Nanobody substitutions at an interface with phosphoribosyl-AMP cyclohydrolase

The target is phosphoribosyl-AMP cyclohydrolase: MDAVPSTSLDPQVSARLKRDDNGLVPAVVQDATSRAVLMLGWMDDEALHRTLTTGRSTFWSRSRQEYWVKGETSGHTQTVREVRLDCDGDTLLVVVDQIGPACHTGAATCFDADRLR

The starting nanobody, numbered sequentially along its chain: EVQLLESGGGEVQPGGSLRLSCAASGFTVDNADMSWYRQAPGKQREWVSTITKSGITEYAESVKGRFTISRDNAKNTLYLQMSSLRAEDTAVYYCATNIIYDSSDYLYIRFYWGQGTLVTVKP

Backbone model:
């Protein structure tokens, strides 16, 4: 387990978030260099706080009911350059330096496999 | 433009002390949370310590009691006082901050990192 500060999400940021019924905000993850959309994850306040304080993309897994750090096991890490909130306040953009493929399937992004048109 | 410049690294014997400095420009050190990170060879960068805008300090468990973070607002400088140094403290140490850009039209948070300063604790 990576060490994390005991503080909470900055109130300036927290006040701007519009969360869903489960306290989550979707986070679109984009590669800083290629500008490719790499994946979508979900963050509550604590996941966003860890992302901002550790510099590593950290998400909430609804299926596992736990936080997870992207690339912690595989080494395919996401080092955060910036985080943006969309104009409605209900979606995050997380701009990262991606090491290796972003998707567990080995694909560069999680959107590479099944084209619907 | 925001810049962070670390200094004060070097070689030290086990049990020794060093003080790292991070000169900041483009913002004032009391208007952002300021942090130290380190990266040992072959390892991922890890969080070491933070001083918040309000002055609350926090430390990773591995350094608690041995390292002290502080700042000097007049010099616009962040410090890390390291004592009781051990071989596992050998790393490149980075100063970092998150700057929040907030207006009626947008909110974004941008990470800024220094270039790092090497600390080597001799066996």
């Amino acid at each position: 387990m990576d060490a994390v500060p005991s503080t909470s999400l900055d109130p300036q940021v927290s006040a701007r978030l519009k969360r869903d019924d489960n306290g989550l905000v979707p986070a679109v993850v984009q590669d800083a260099t290629s500008r490719a959309v790499l994946m979508l994850g979900w963050m509550d306040d604590e996941a966003l706080h860890r992302t901002l304080t550790t510099g590593r993309s950290t998400f909430w897994s609804r299926s596992r009911q736990e936080y997870w750090v992207k690339g912690e096991t595989s080494g395919h890490t996401q080092t955060v350059r910036e985080v943006r909130l969309d104009c409605d306040g209900d979606t995050l953009l997380v701009v990262v330096d991606q090491i290796g493929p972003a998707c567990h399937t080995g694909a560069a992004t999680c959107f590479d496999a099944d084209r619907l048109r | 433009e925001v810049q962070l410049l670390e200094s004060g690294g070097g070689e030290v014997q086990p049990g020794g002390s060093l003080r790292l400095s991070c000169a900041a420009s483009g913002f004032t050190v009391d208007n952002a949370d300021m942090s130290w990170y380190r990266q040992a060879p072959g390892k991922q960068r890890e969080w070491v310590s933070t001083i918040t805008k309000s002055g609350i300090t926090e430390y990773a468990e591995s350094v608690k009691g041995r390292f002290t973070i502080s700042r000097d607002n007049a010099k616009n400088t962040l410090y890390l006082q390291m004592s009781s140094l051990r071989a596992e403290d050998t790393a490149v140490y980075y100063c970092a901050t998150n700057i929040i850009y907030d207006s009626s039209d947008y909110l974004y948070i941008r990470f800024y990192w220094g270039q790092g300063t090497l600390v080597t604790v001799k066996p």

All structures and binding effects here are computed rather than measured.

Relative to the starting design, which is the first incumbent, K53N+E58V+N98D makes the nanobody a far poorer predicted binder. In CDR2, K53 originally forms a salt bridge with target D10, and E58 hydrogen-bonds to target S6 and T7. In CDR3, N98 bonds to the backbone of target L52. The variant cannot be placed reliably, and no single substitution can be blamed.

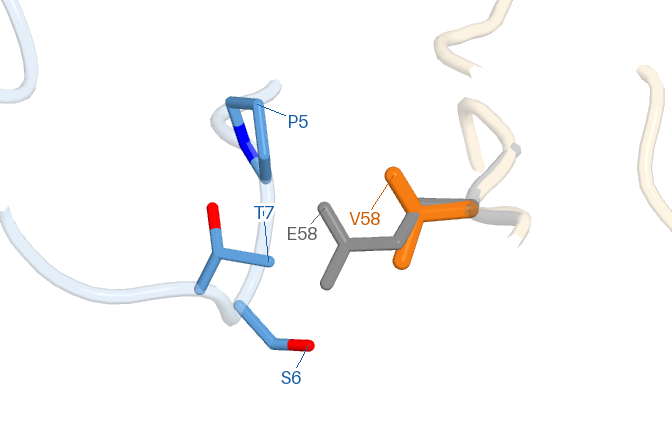
E58V laid onto the earlier pose, with the old side chain gray, the new one orange and target P5, S6 and T7 blue. Throughout, dashed lines are the polar contacts of just the one model drawn; a bond that most other predictions lack is treated as absent in the text.

When L107M is introduced into the incumbent, predicted binding holds steady. This CDR3 leucine rests against target V13, R16 and L85. Methionine trades the L85 packing for target Q12 and keeps the backbone hydrogen bond to L85, so another sizeable nonpolar side chain appears to suffice. Leucine stays.

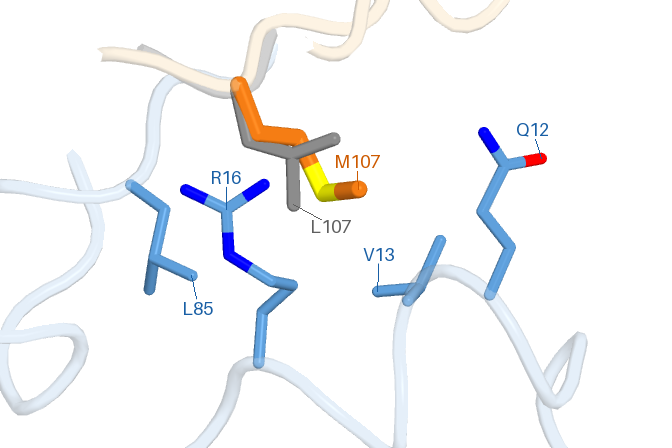
L107M beside target Q12, V13, R16 and L85.

In terms of modelled binding, L107K makes the nanobody far inferior to the incumbent. No dependable pose emerges. Lysine probably brings an unwelcome charge to the nonpolar surface of target V13 and L85, close to the positive R16.

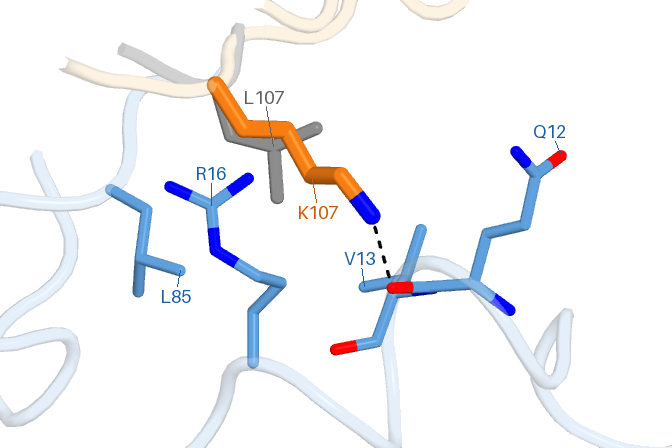
L107K beside target Q12, V13, R16 and L85.

R110K leaves predicted affinity as is. The CDR3 arginine lies against target E82, whereas lysine only grazes R81 and E82. Either the packing matters little or the retained positive charge is enough. Arginine stays.

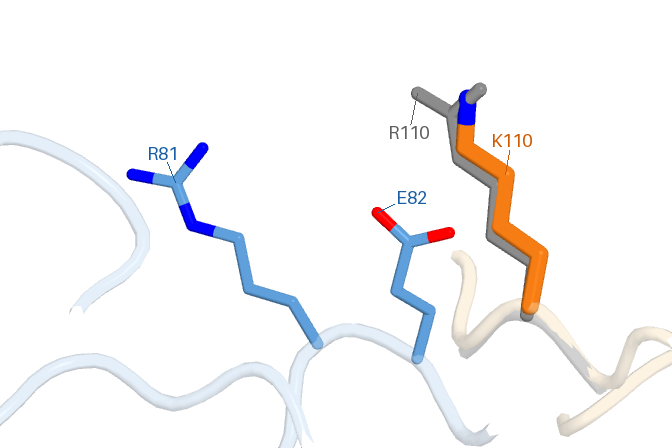
R110K near target R81 and E82.

The L107V variant is predicted to bind much less strongly than the incumbent. Its placement is uncertain, leaving no new contacts to compare. Valine is nonpolar but shorter and branched nearer the backbone, so it may fail to span target V13, R16 and L85 as leucine does.

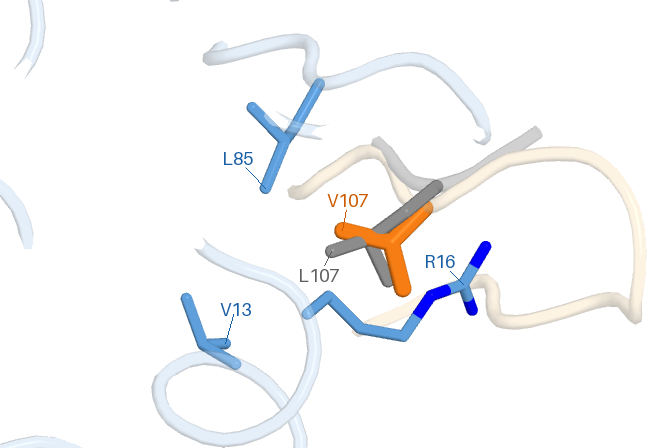
L107V with target V13, R16 and L85.

Relative to the incumbent, D30G gives an equivalent predicted binder. Neither residue at this CDR1 position keeps steady contact with the target, which likely explains the indifference. The substitution is not carried forward.

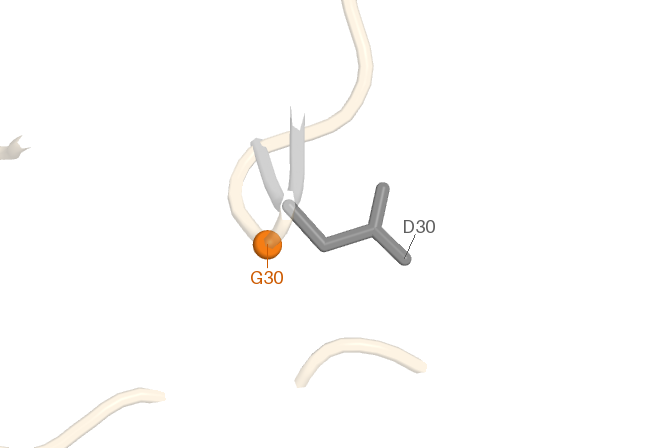
D30G, with no target residue close enough to draw.

When L107D is introduced, computed binding declines sharply. The nanobody has no well-defined position on the target. Aspartate might seem a partner for target R16, but a short, charged side chain is presumably a poor replacement for leucine against V13 and L85.

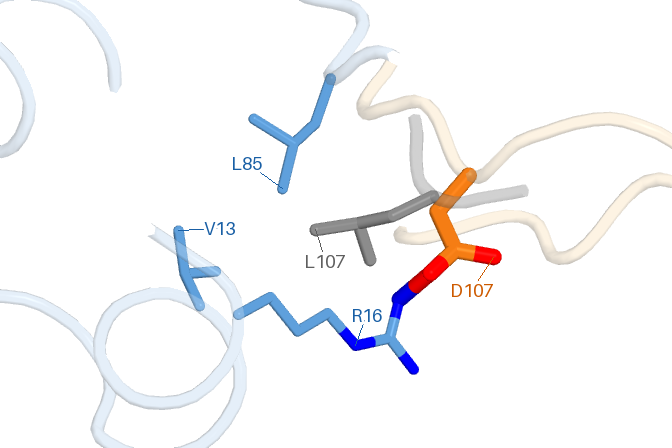
L107D with target V13, R16 and L85.

In terms of predicted binding, S104G puts the nanobody on par with the incumbent. The CDR3 serine has no lasting target contact, and glycine merely brushes target R16, so little seems to be gained or lost. Serine stays.

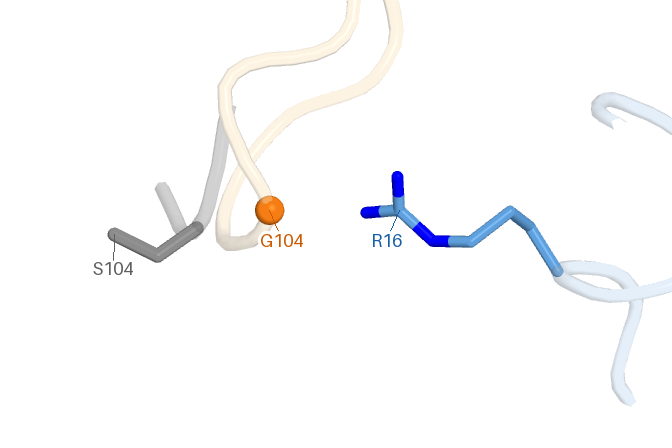
S104G near target R16.

I109A weakens predicted affinity. The CDR3 isoleucine sits against target V13 and L52 while its backbone pairs with V83. The alanine variant yields no trustworthy pose. Alanine could in principle make the same backbone bond, which points to lost nonpolar bulk as the cause.

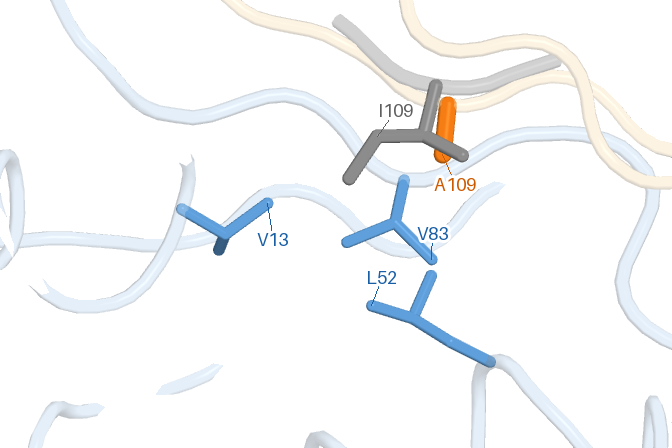
I109A with target V13, L52 and V83.

The N98W variant is expected to bind about as strongly as the incumbent. Tryptophan preserves the hydrogen bond to the backbone of target L52 and also leans on that residue, while binder I109 loses touch with target V13. The added bulk brings no evident net benefit, and asparagine stays.

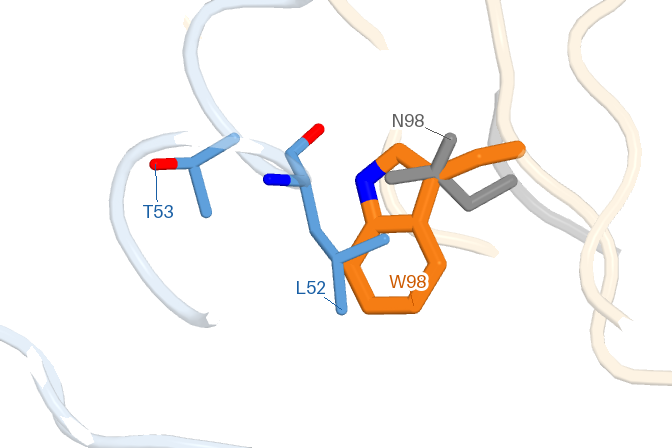
N98W beside target L52 and T53.

Relative to the incumbent, I100H makes a poorer predicted binder. The CDR3 isoleucine rests on target Q12, whereas histidine only skims D10 and V13. Binder D102 also loses its hydrogen bond to target Q12 and its salt bridge with R16, and binder I109 leaves target V13. New contacts from binder Y106, Y108 and W113 apparently do not compensate.

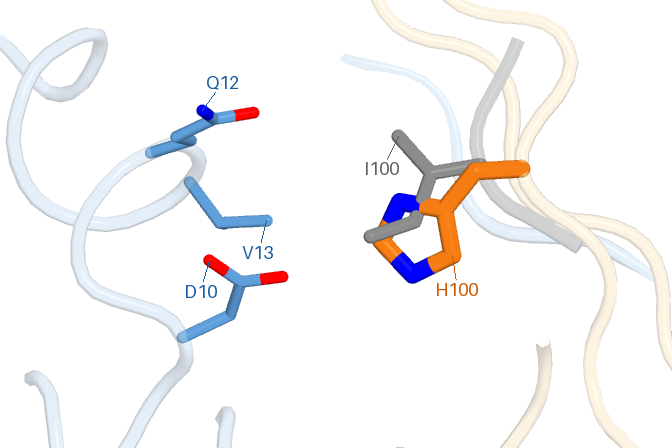
I100H among target D10, Q12 and V13.

When E58Y is introduced, predicted binding improves greatly. Glutamate runs along target P5, S6 and T7, near the start of the chain. Tyrosine instead lies against V4, P5 and the helix residue H49, to which it also hydrogen-bonds. The framework adjusts too: binder Q44 gains a hydrogen bond to target T77 and contact with I99, and binder W47 replaces Y37 in bonding to the backbone of target T53. Contacts with target A3 and V13 are lost, but an aromatic ring with a polar tip may find firmer support on the helix than glutamate finds near the terminus. This variant becomes the incumbent.

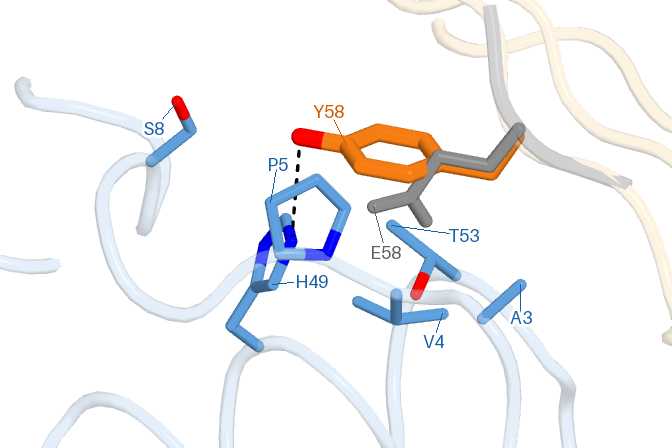
E58Y with the old binder laid onto the new pose, showing target V4, P5, H49 and T53.

In terms of computed binding, F111S makes the nanobody far inferior to the new incumbent. The CDR3 phenylalanine nestles among target L52, G55, V80 and R81. Serine keeps the backbone pairing with R81 and adds hydrogen bonds to the V80 and R81 backbone, but of the packing only R81 remains. Polar bonds seem unable to replace a ring filling this site.

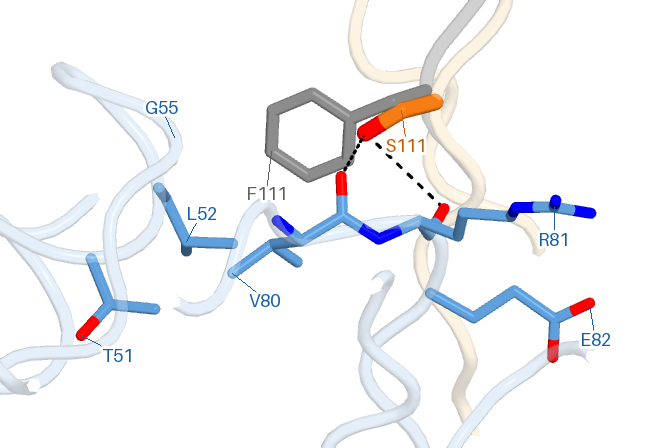
F111S among target L52, G55, V80 and R81.

L107F improves predicted affinity. Phenylalanine retains leucine's contacts with target V13, R16 and L85, including the backbone bond, and extends to Q12. Nearby, binder I109 regains target V13, while binder Y108 touches target E82 and binder R110 forms a salt bridge with it. The broader nonpolar face plausibly covers the patch better and settles the neighboring residues. L107F joins E58Y in the incumbent.

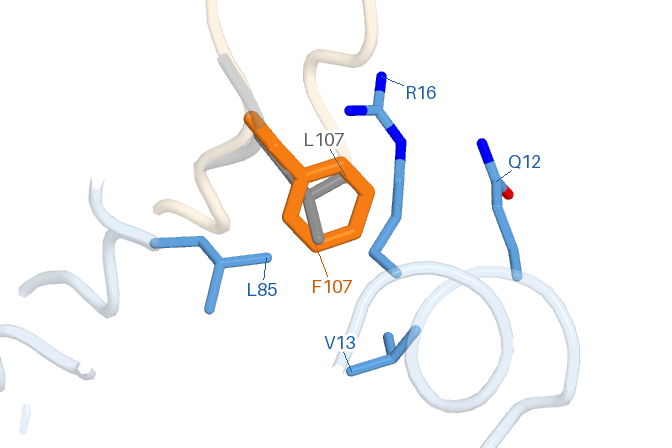
L107F beside target Q12, V13, R16 and L85.

The Y106H+Y108I+F111W variant is predicted to bind more strongly than the incumbent. Within CDR3, position 106 still only grazes target R16, and position 108 still lies against target E82 and R84. Tryptophan at 111 keeps phenylalanine's contacts and reaches target E82 and V83 as well. Meanwhile, binder D102 and F107 let go of target Q12, and binder I109 of target V13. Fuller packing by tryptophan is a plausible explanation, but no variant isolates it, so credit belongs to the set. All three substitutions are carried forward.

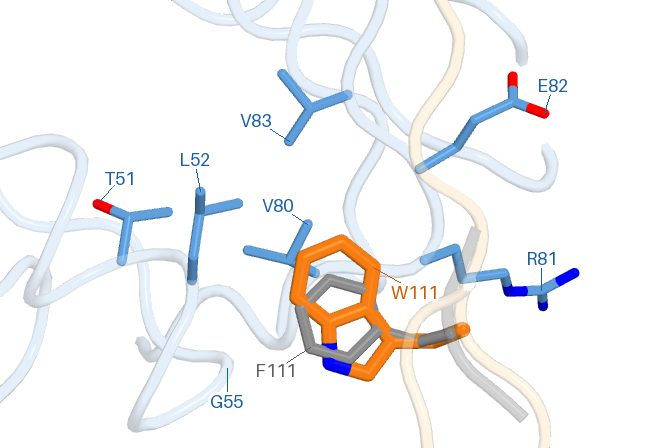
F111W among target L52, G55, V80, R81, E82 and V83.

Relative to the incumbent, D102Y makes a much poorer predicted binder. The CDR3 aspartate forms a salt bridge with target R16. Tyrosine gives that up for a hydrogen bond to target D10 and packing against Q12, V13 and R16. Binder I100, S103 and H106 gain contacts, while binder Q44 loses target T77 and I99. The lost charge pair, the framework shift or both probably outweigh the additions.

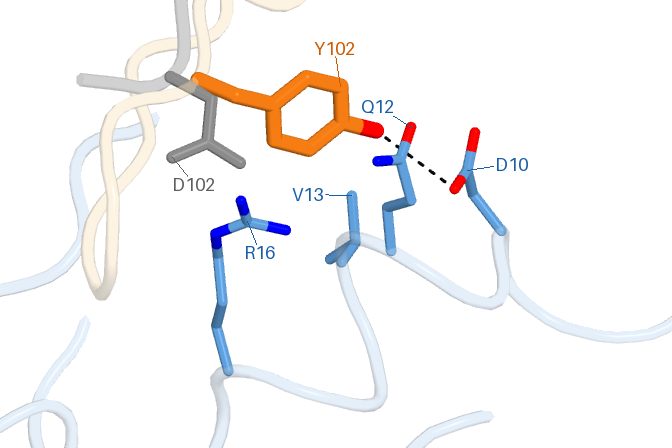
D102Y with target D10, Q12, V13 and R16.

When F107E is introduced, modelled binding declines steeply. The ring that covers target V13, R16 and L85 is gone, and no convincing arrangement of the complex is found. As with lysine and aspartate, charge appears ill suited to this position, even beside target R16.

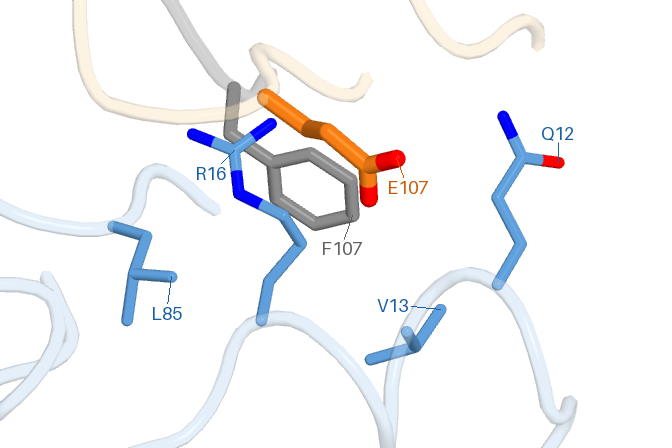
F107E laid onto the earlier pose, with target Q12, V13, R16 and L85.

The best design overall carries E58Y+Y106H+L107F+Y108I+F111W. Its interface is modelled with confidence, and it is predicted to bind far better than the starting nanobody.

Its sequence is: EVQLLESGGGEVQPGGSLRLSCAASGFTVDNADMSWYRQAPGKQREWVSTITKSGITYYAESVKGRFTISRDNAKNTLYLQMSSLRAEDTAVYYCATNIIYDSSDHFIIRWYWGQGTLVTVKP

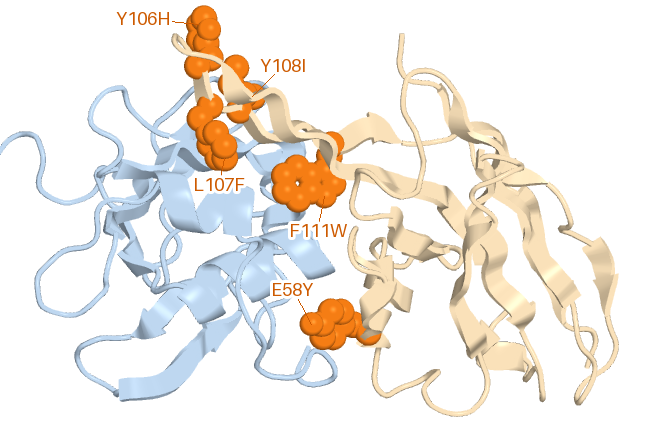
The whole final complex, with the target pale blue, the binder pale orange and the side chains that differ from the start as orange spheres.

Against this target, the predictions favor a CDR3 whose backbone at 107, 109 and 111 pairs with target strand residues L85, V83 and R81, with substantial nonpolar side chains at each position. Phenylalanine does best of those tried at 107, ahead of leucine and methionine. Isoleucine is preferred to alanine at 109, and 111 suits a large aromatic ring. The predictions also favor tyrosine at binder 58 against target H49, isoleucine at binder 100 against target Q12, and aspartate at binder 102 opposite target R16. Binder positions 30, 98, 104 and 110 tolerate the single substitutions tried. The choices they disfavor in the binder are charged or short side chains at 107, small ones at 109 and 111, histidine at 100, and trading the salt bridge at 102 for aromatic bulk.